The target is the archaeal UPF0248 protein EF808_06915.

Target sequence: MRAREMLNKLKWHPDYEARRYTVVYLHRGAPRNERAIAFEDIDELCTSDFRIVREDGIESYIPYHRVLRIEGPDGKVVWRKRPPPTT

Starting minibinder: QLSKQEIVNIMIPEDASEKEIANTIKGFLDVAEPSTAEGKDYKMFGRTMSLKEFEEFNILLLEKLKERAPKSPLVKRLERFIEKIKKINQ

Backbone model:
Amino acid sequence: MRAREMLNKLKWHPDYEARRYTVVYLHRGAPRNERAIAFEDIDELCTSDFRIVREDGIESYIPYHRVLRIEGPDGKVVWRKRPPPTT
Amino acid sequence: QLSKQEIVNIMIPEDASEKEIANTIKGFLDVAEPSTAEGKDYKMFGRTMSLKEFEEFNILLLEKLKERAPKSPLVKRLERFIEKIKKINQ
């Protein structure tokens, strides 16, 4: 399952509460080059990226391929990016 | 508990662009179409709906979509989804 599909599932599927999930994505300059955001901070799920709006009012568009994992309310990983094929 | 109309207004806000509306409705249908089954309630925004209530909700959603984006291909897609639900509810 791709990251966009998983994010839409969390948003719309009746068995899930989106606000309970955390999205971890690649962000250069952050610790371990990662940044974690609560799902409720995602403003829109677009075609190739998702939009977040920070408290400072700056909008960021994060490509889905930068999503590394999605964590549930207990911190367990419920989705993880597949490692790239070795070539 | 939100009414059906209140949920529609959250999904299609007055200030949403046609692109934002399309992203939302497509995202919803991509999940709802495979997740809708006979004898199974549908929960969204903290409201649990019987399939008959879900049919009524989708009719309200279609009305708003036609008002805001009448030429969107999602209009026909939502119409087909409503027909699927109606067949289940027969």

All structures and effects here are computed rather than measured, with each effect judged by comparing predicted interfaces.

## Trial 1: position 20

The first mutation in the binder is p.Glu20Arg, in helix 2. Glu20 forms a salt bridge with target Arg51 but also lies near the like-charged target Glu44. The calculation strongly favors the variant, which becomes the incumbent, the design on which further mutations are made.

Arg20 makes a salt bridge with target Asp43, hydrogen-bonds to its backbone and rests against Glu44. Complementing this acidic pair probably outweighs the cost of placing a positive charge near Arg51.

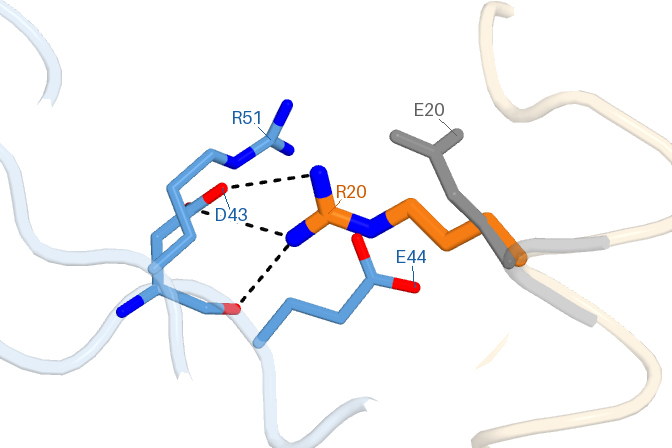
Binder mutation p.Glu20Arg, with the old side chain in gray, the new one in orange, and target Asp43, Glu44 and Arg51 in blue. Here and below, any dashes link polar atoms that lie close in one sampled model; some don't hold up in repeat predictions, and the text doesn't count them.

## Trial 2: positions 20, 27, 35 and 87

Next is p.Arg20Glu/p.Gly27Ala/p.Ser35Asn/p.Lys87Glu. Arg20 engages the target's acidic pair, the Gly27 backbone hydrogen-bonds to target Asn8, and Ser35 touches target Pro14. Lys87, in helix 4, has no lasting contact. This set is heavily disfavored, and the model cannot place the binder reliably. Reversing the first trial's mutation probably contributes, though the other three may add to the loss.

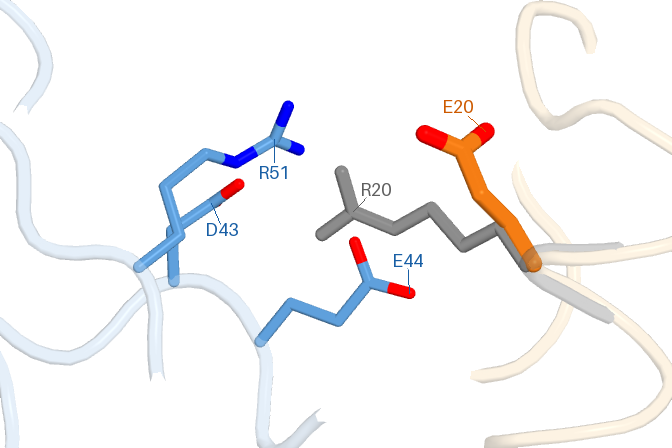
Binder p.Arg20Glu, overlaid on the earlier pose, with target Asp43, Glu44 and Arg51.

## Trial 3: positions 20 and 35

In p.Arg20Lys/p.Ser35Tyr, helix 2 exchanges the arginine paired with target Asp43 and the serine beside target Pro14. The pair is favored by a wide margin, and both mutations pass into the new incumbent.

Lys20 still lies against target Glu44 and near Arg51, but lacks the bonds to Asp43. Tyr35 reaches target His13 as well as Pro14. The broader surface of an aromatic ring could explain the gain, although neither mutation is tested alone.

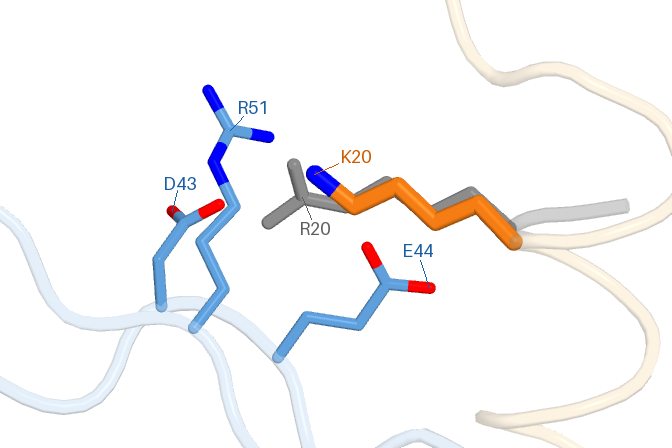
Binder p.Arg20Lys beside target Asp43, Glu44 and Arg51.

## Trial 4: positions 11, 20, 27 and 31

This trial applies p.Met11Leu/p.Lys20Thr/p.Gly27Glu/p.Val31Tyr. Met11, in helix 1, touches target Trp12, Lys20 meets target Glu44, and Gly27 bonds through its backbone to target Asn8. Val31 nestles among target Asn8, Trp12 and His13. The calculation strongly disfavors the result and yields no dependable pose. Larger side chains at 27 and 31 may crowd a place where helix 2 runs close to the target.

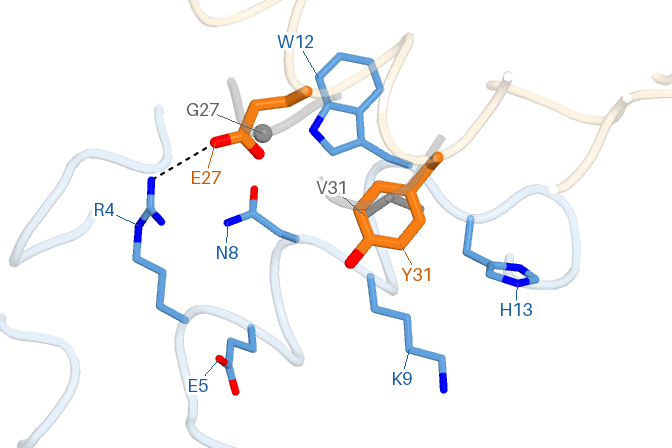
Binder p.Val31Tyr/p.Gly27Glu, with target residues including Asn8, Trp12 and His13.

## Trial 5: positions 20 and 44

With p.Lys20Ser/p.Met44Glu, the changes fall on the lysine against target Glu44 and a strand 1 methionine against target Trp12. The variant is disfavored. Ser20 hydrogen-bonds to target Glu44, and the binder's new glutamate still touches Trp12. Either losing a positive charge near the acidic pair or putting a carboxylate beside a largely nonpolar ring could be responsible.

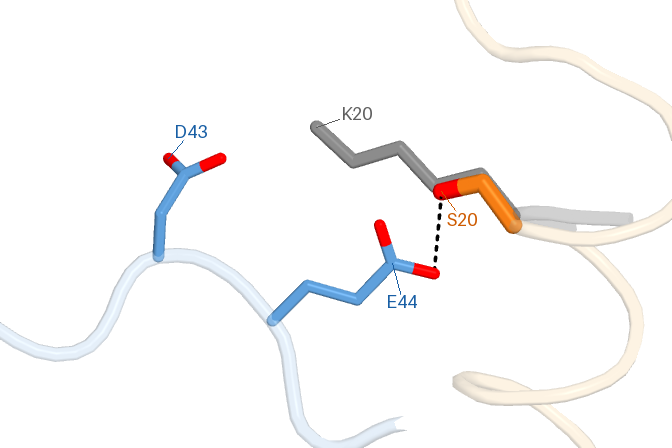
Binder p.Lys20Ser next to target Asp43 and Glu44.

## Trial 6: positions 30 and 35

The mutations are p.Asp30Gly/p.Tyr35Val. Asp30 only grazes target Asn8, while Tyr35 covers target His13 and Pro14. The calculation favors the incumbent over this variant. Gly30 makes no persistent contact, and Val35 keeps both of the tyrosine's partners. Valine may cover them less fully, and glycine may destabilize helix 2, but the two effects cannot be separated.

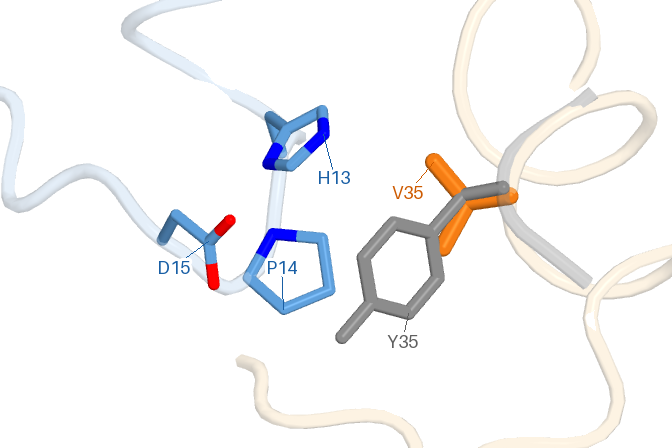
Binder p.Tyr35Val with target His13, Pro14 and Asp15.

## Trial 7: positions 20, 23, 27 and 28

Helix 2 receives p.Lys20Ser/p.Asn23Ser/p.Gly27Thr/p.Phe28Tyr. Beforehand, Lys20 leans on target Glu44 and Asn23 hydrogen-bonds to it, while Gly27 bonds to target Asn8 and Phe28 lies against target Trp12. The combination comes out disfavored.

Ser20 scarcely reaches Glu44, and Ser23 bonds to the backbone of target Leu45 instead. Thr27 touches Asn8 and hydrogen-bonds to Trp12, which Tyr28 also contacts. The new hydrogen bonds may fail to make up for the looser hold on Glu44.

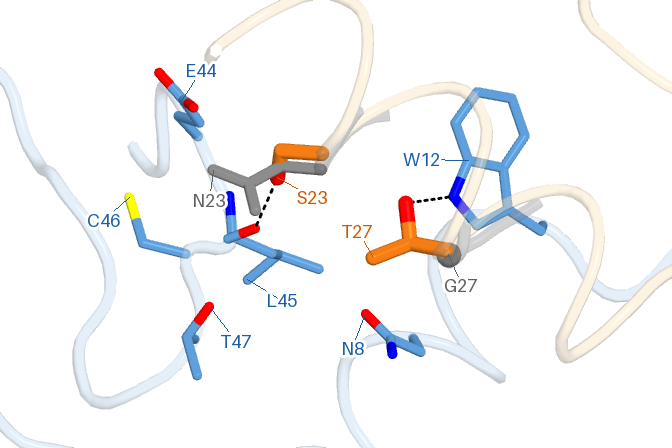
Binder p.Asn23Ser/p.Gly27Thr, with target residues including Asn8, Trp12, Glu44 and Leu45.

## Trial 8: positions 20, 23, 30 and 42

Here the binder carries p.Lys20His/p.Asn23Val/p.Asp30Tyr/p.Tyr42Ile. Lys20 and Asn23 both meet target Glu44, and Asp30 brushes target Asn8. Tyr42, in strand 1, hydrogen-bonds to the backbone of target Trp12 and rests on Pro14. Strongly disfavored, this variant has no trustworthy predicted placement. Valine and isoleucine side chains cannot supply the hydrogen bonds made at 23 and 42, which is one plausible cause.

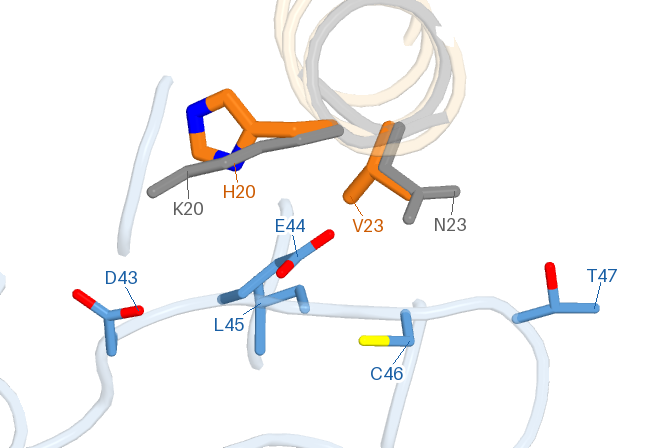
Binder p.Asn23Val/p.Lys20His, overlaid on the earlier pose, with target Asp43 through Thr47.

## Trial 9: positions 28, 43, 44 and 45

The set p.Phe28Val/p.Lys43Glu/p.Met44Lys/p.Phe45Trp alters Lys43, which touches target Pro14, and three nonpolar residues gathered around target Trp12. It is disfavored by a large margin, and the binder's position becomes uncertain. Shrinking one neighbor of Trp12, charging another and enlarging a third may disrupt the pocket that receives its ring.

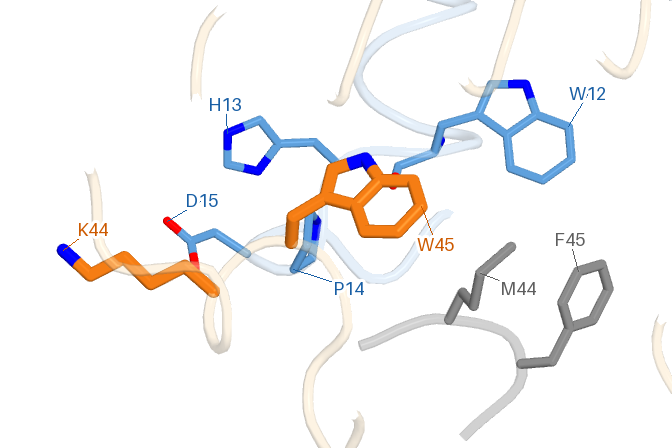
Binder p.Met44Lys/p.Phe45Trp, overlaid on the earlier pose, with target Trp12 through Asp15.

## Trial 10: positions 36 and 43

In p.Thr36Val/p.Lys43Arg, the outgoing threonine has no regular target partner, and the lysine lies against target Pro14. The calculation has no clear preference, so the incumbent stays. Val36 likewise makes no lasting contact. Arg43 still touches Pro14 and adds hydrogen bonds to the target backbone at Pro14 and Tyr16. These may gain little because they replace bonds to water.

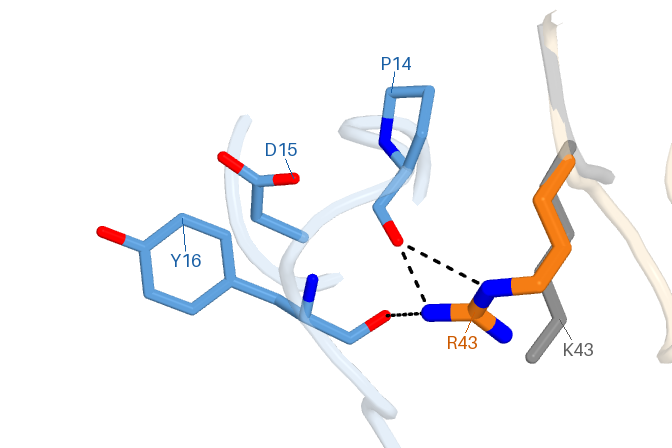
Binder p.Lys43Arg near target Pro14, Asp15 and Tyr16.

## Trial 11: positions 11, 20, 27 and 35

This variant is p.Met11Ala/p.Lys20Glu/p.Gly27Ala/p.Tyr35Lys. On the target, Met11 contacts Trp12, Lys20 contacts Glu44, Gly27 bonds to Asn8, and Tyr35 spans His13 and Pro14. The calculation heavily disfavors it, leaving no reliable contacts to inspect. As in trial 2, glutamate at 20 accompanies alanine at 27. Repulsion from the acidic pair is a likely contributor, perhaps with reduced packing at 11 and 35.

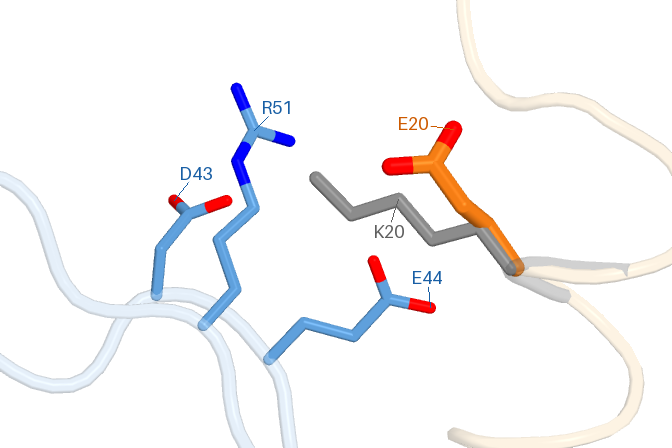
Binder p.Lys20Glu, overlaid on the earlier pose, with target Asp43, Glu44 and Arg51.

## Trial 12: positions 20, 26, 43 and 44

The next combination is p.Lys20Arg/p.Lys26Ser/p.Lys43Arg/p.Met44Leu. Lys20 touches target Glu44, Lys26 sits near the similarly charged target Arg4, and Lys43 and Met44 meet target Pro14 and Trp12, respectively. The variant is favored and becomes the incumbent, carrying all four mutations forward.

Arg20 forms salt bridges with both target Asp43 and Glu44 and bonds to the Asp43 backbone, though it remains near Arg51. Ser26 just brushes Arg4, Arg43 adds a hydrogen bond to the Pro14 backbone, and Leu44 keeps the Trp12 contact. The unchanged Asn23 now touches target Cys46. Better charge matching at 20 and 26 is a reasonable explanation, but no single mutation can be credited.

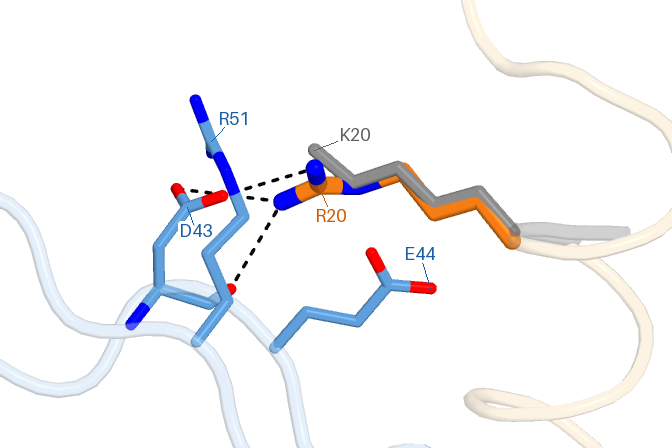
Binder p.Lys20Arg alongside target Asp43, Glu44 and Arg51.

## Trial 13: positions 19, 28, 31 and 42

The binder now takes p.Lys19Arg/p.Phe28Ile/p.Val31Met/p.Tyr42Trp. Lys19 makes only glancing contact with target Glu44. Phe28 and Val31 press against target Trp12, and Tyr42 bonds to its backbone. The incumbent is strongly favored over this variant, for which the model settles on no convincing pose. The substitutions broadly preserve chemical class, so exact shape around Trp12, or the Tyr42 hydroxyl, may matter.

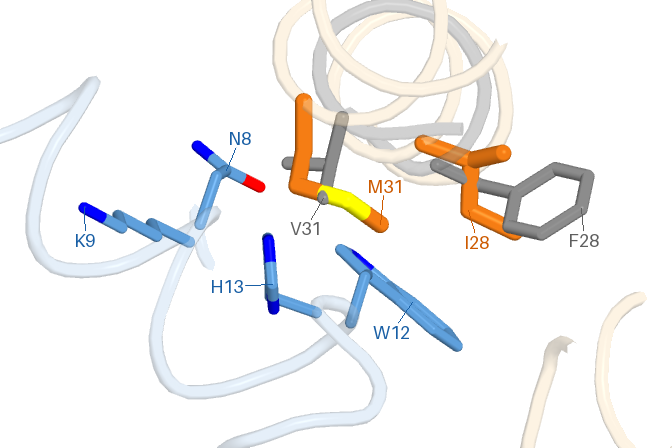
Binder p.Val31Met/p.Phe28Ile with target Asn8, Lys9, Trp12 and His13.

## Trial 14: positions 26 and 28

In p.Ser26Trp/p.Phe28Val, the residues replaced are a serine skimming target Arg4 and a phenylalanine against target Trp12. The pair is strongly disfavored. Trp26 still only skims Arg4, and Val28 still touches Trp12, so the contacts alone do not explain the drop. Valine may fill the space beside Trp12 poorly, although the bulk at 26 could also be costly.

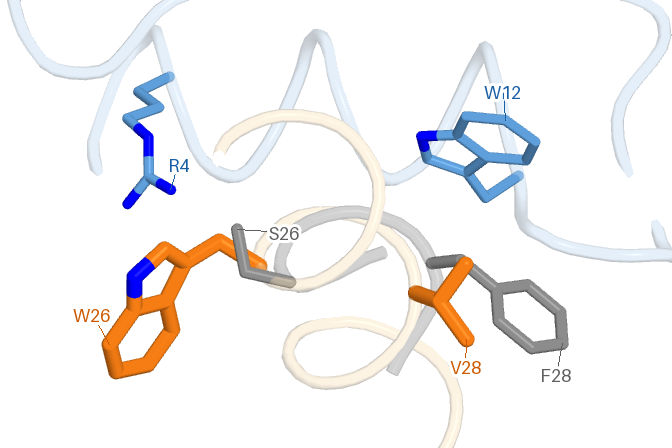
Binder p.Phe28Val/p.Ser26Trp beside target Arg4 and Trp12.

## Trial 15: position 28

On its own, p.Phe28Tyr adds a hydroxyl to a ring that contacts target Trp12. It is neither favored nor disfavored and is not kept. Tyr28 retains the contact, suggesting that either ring suits the site. The loss in trial 7 therefore more likely comes from its other mutations, although the background differs.

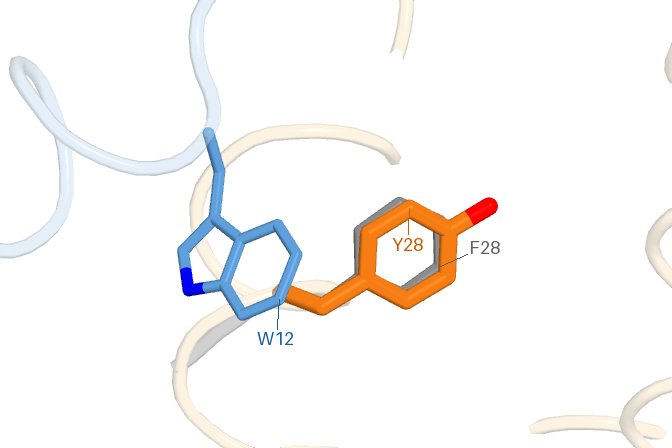
Binder p.Phe28Tyr next to target Trp12.

## Trial 16: positions 19 and 45

This trial makes p.Lys19Glu/p.Phe45Lys. Lys19 hardly reaches target Glu44, while Phe45, in a loop, touches target Trp12. The calculation rates variant and incumbent about equally, and the incumbent is retained. Glu19 stays in marginal contact, and Lys45 has no stable partner. Both positions appear peripheral, so not every contact with Trp12 seems to be needed.

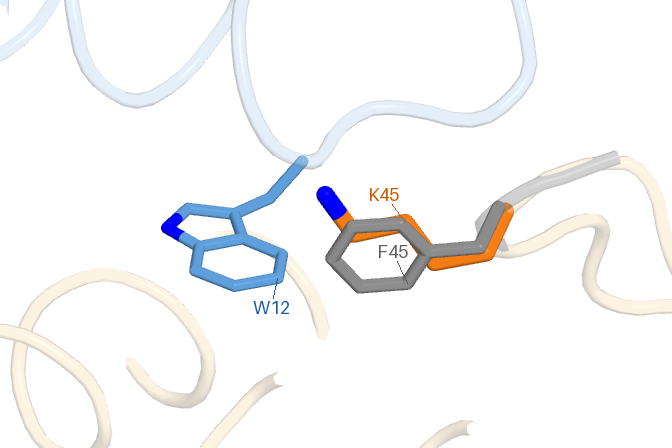
Binder p.Phe45Lys with target Trp12.

## Trial 17: positions 20, 31, 35 and 42

The mutations are p.Arg20Tyr/p.Val31Leu/p.Tyr35Trp/p.Tyr42Val. Arg20 bridges the target's acidic pair, while Val31, Tyr35 and Tyr42 together cover target Asn8, Trp12, His13 and Pro14. The result is heavily disfavored, and its docking is too uncertain to interpret. Losing the Arg20 charge and the Tyr42 hydroxyl may combine with crowding at 31 or 35.

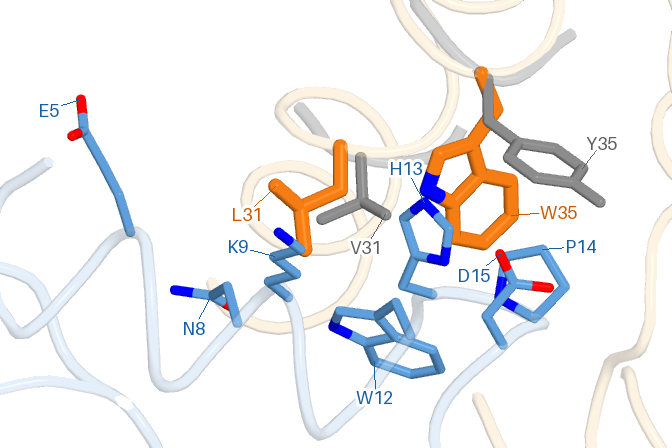
Binder p.Val31Leu/p.Tyr35Trp, with target residues including Asn8, Trp12, His13 and Pro14.

## Trial 18: positions 11 and 35

With p.Met11Ile/p.Tyr35Phe, the binder changes a methionine against target Trp12 and the tyrosine over target His13 and Pro14. The prediction is essentially unchanged, and neither mutation is adopted. Ile11 and Phe35 keep the same partners, while Asn23 loses its contact with target Cys46. The hydroxyl at 35 appears dispensable.

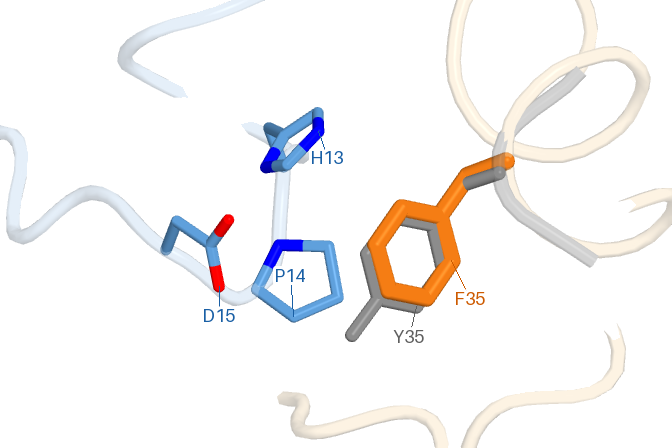
Binder p.Tyr35Phe near target His13, Pro14 and Asp15.

## What the predictions favor

The best design in the series is the incumbent from trial 12, which the calculation strongly favors over the start. It carries p.Glu20Arg/p.Lys26Ser/p.Ser35Tyr/p.Lys43Arg/p.Met44Leu, and its interface is predicted with confidence.

Final sequence: QLSKQEIVNIMIPEDASEKRIANTISGFLDVAEPYTAEGKDYRLFGRTMSLKEFEEFNILLLEKLKERAPKSPLVKRLERFIEKIKKINQ

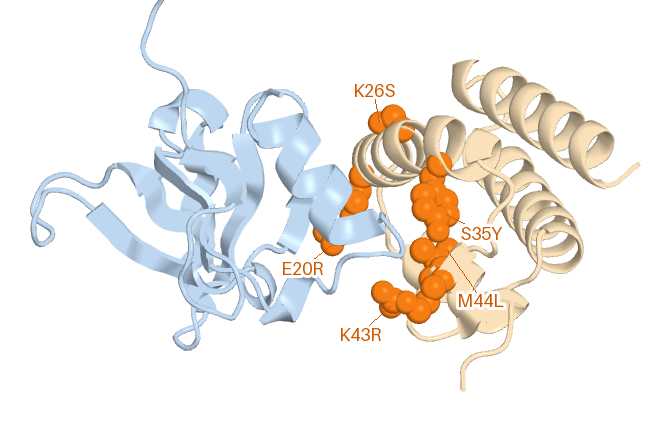
The whole final complex, with the target in pale blue, the binder in pale orange, and side chains that differ from the start as orange spheres.

The predictions favor a closely fitted, largely nonpolar pocket for target Trp12, built from binder Met11, Thr24, Phe28, Val31 and Leu44. Position 28 accepts phenylalanine or tyrosine, position 11 tolerates isoleucine, and nearby Phe45 appears optional. Around target His13 and Pro14, the preferred designs have tyrosine or phenylalanine at 35, lysine or arginine at 43, and Tyr42 hydrogen-bonded to the Trp12 backbone.

Facing target Asp43 and Glu44, the predictions favor a positive side chain at binder position 20, with Asn23 supplying a neighboring hydrogen bond. Arginine over glutamate at 20 is the one gain isolated by a single mutation. The best design also has a small neutral residue at 26, near target Arg4.

The clearest thing to avoid in the binder is glutamate at 20. Variants that enlarge Gly27 or Val31, remove the ring at 28, replace Asn23 or Tyr42, or put a charge at 44 are also disfavored. Those changes always come with other mutations, so each is a caution rather than an established rule.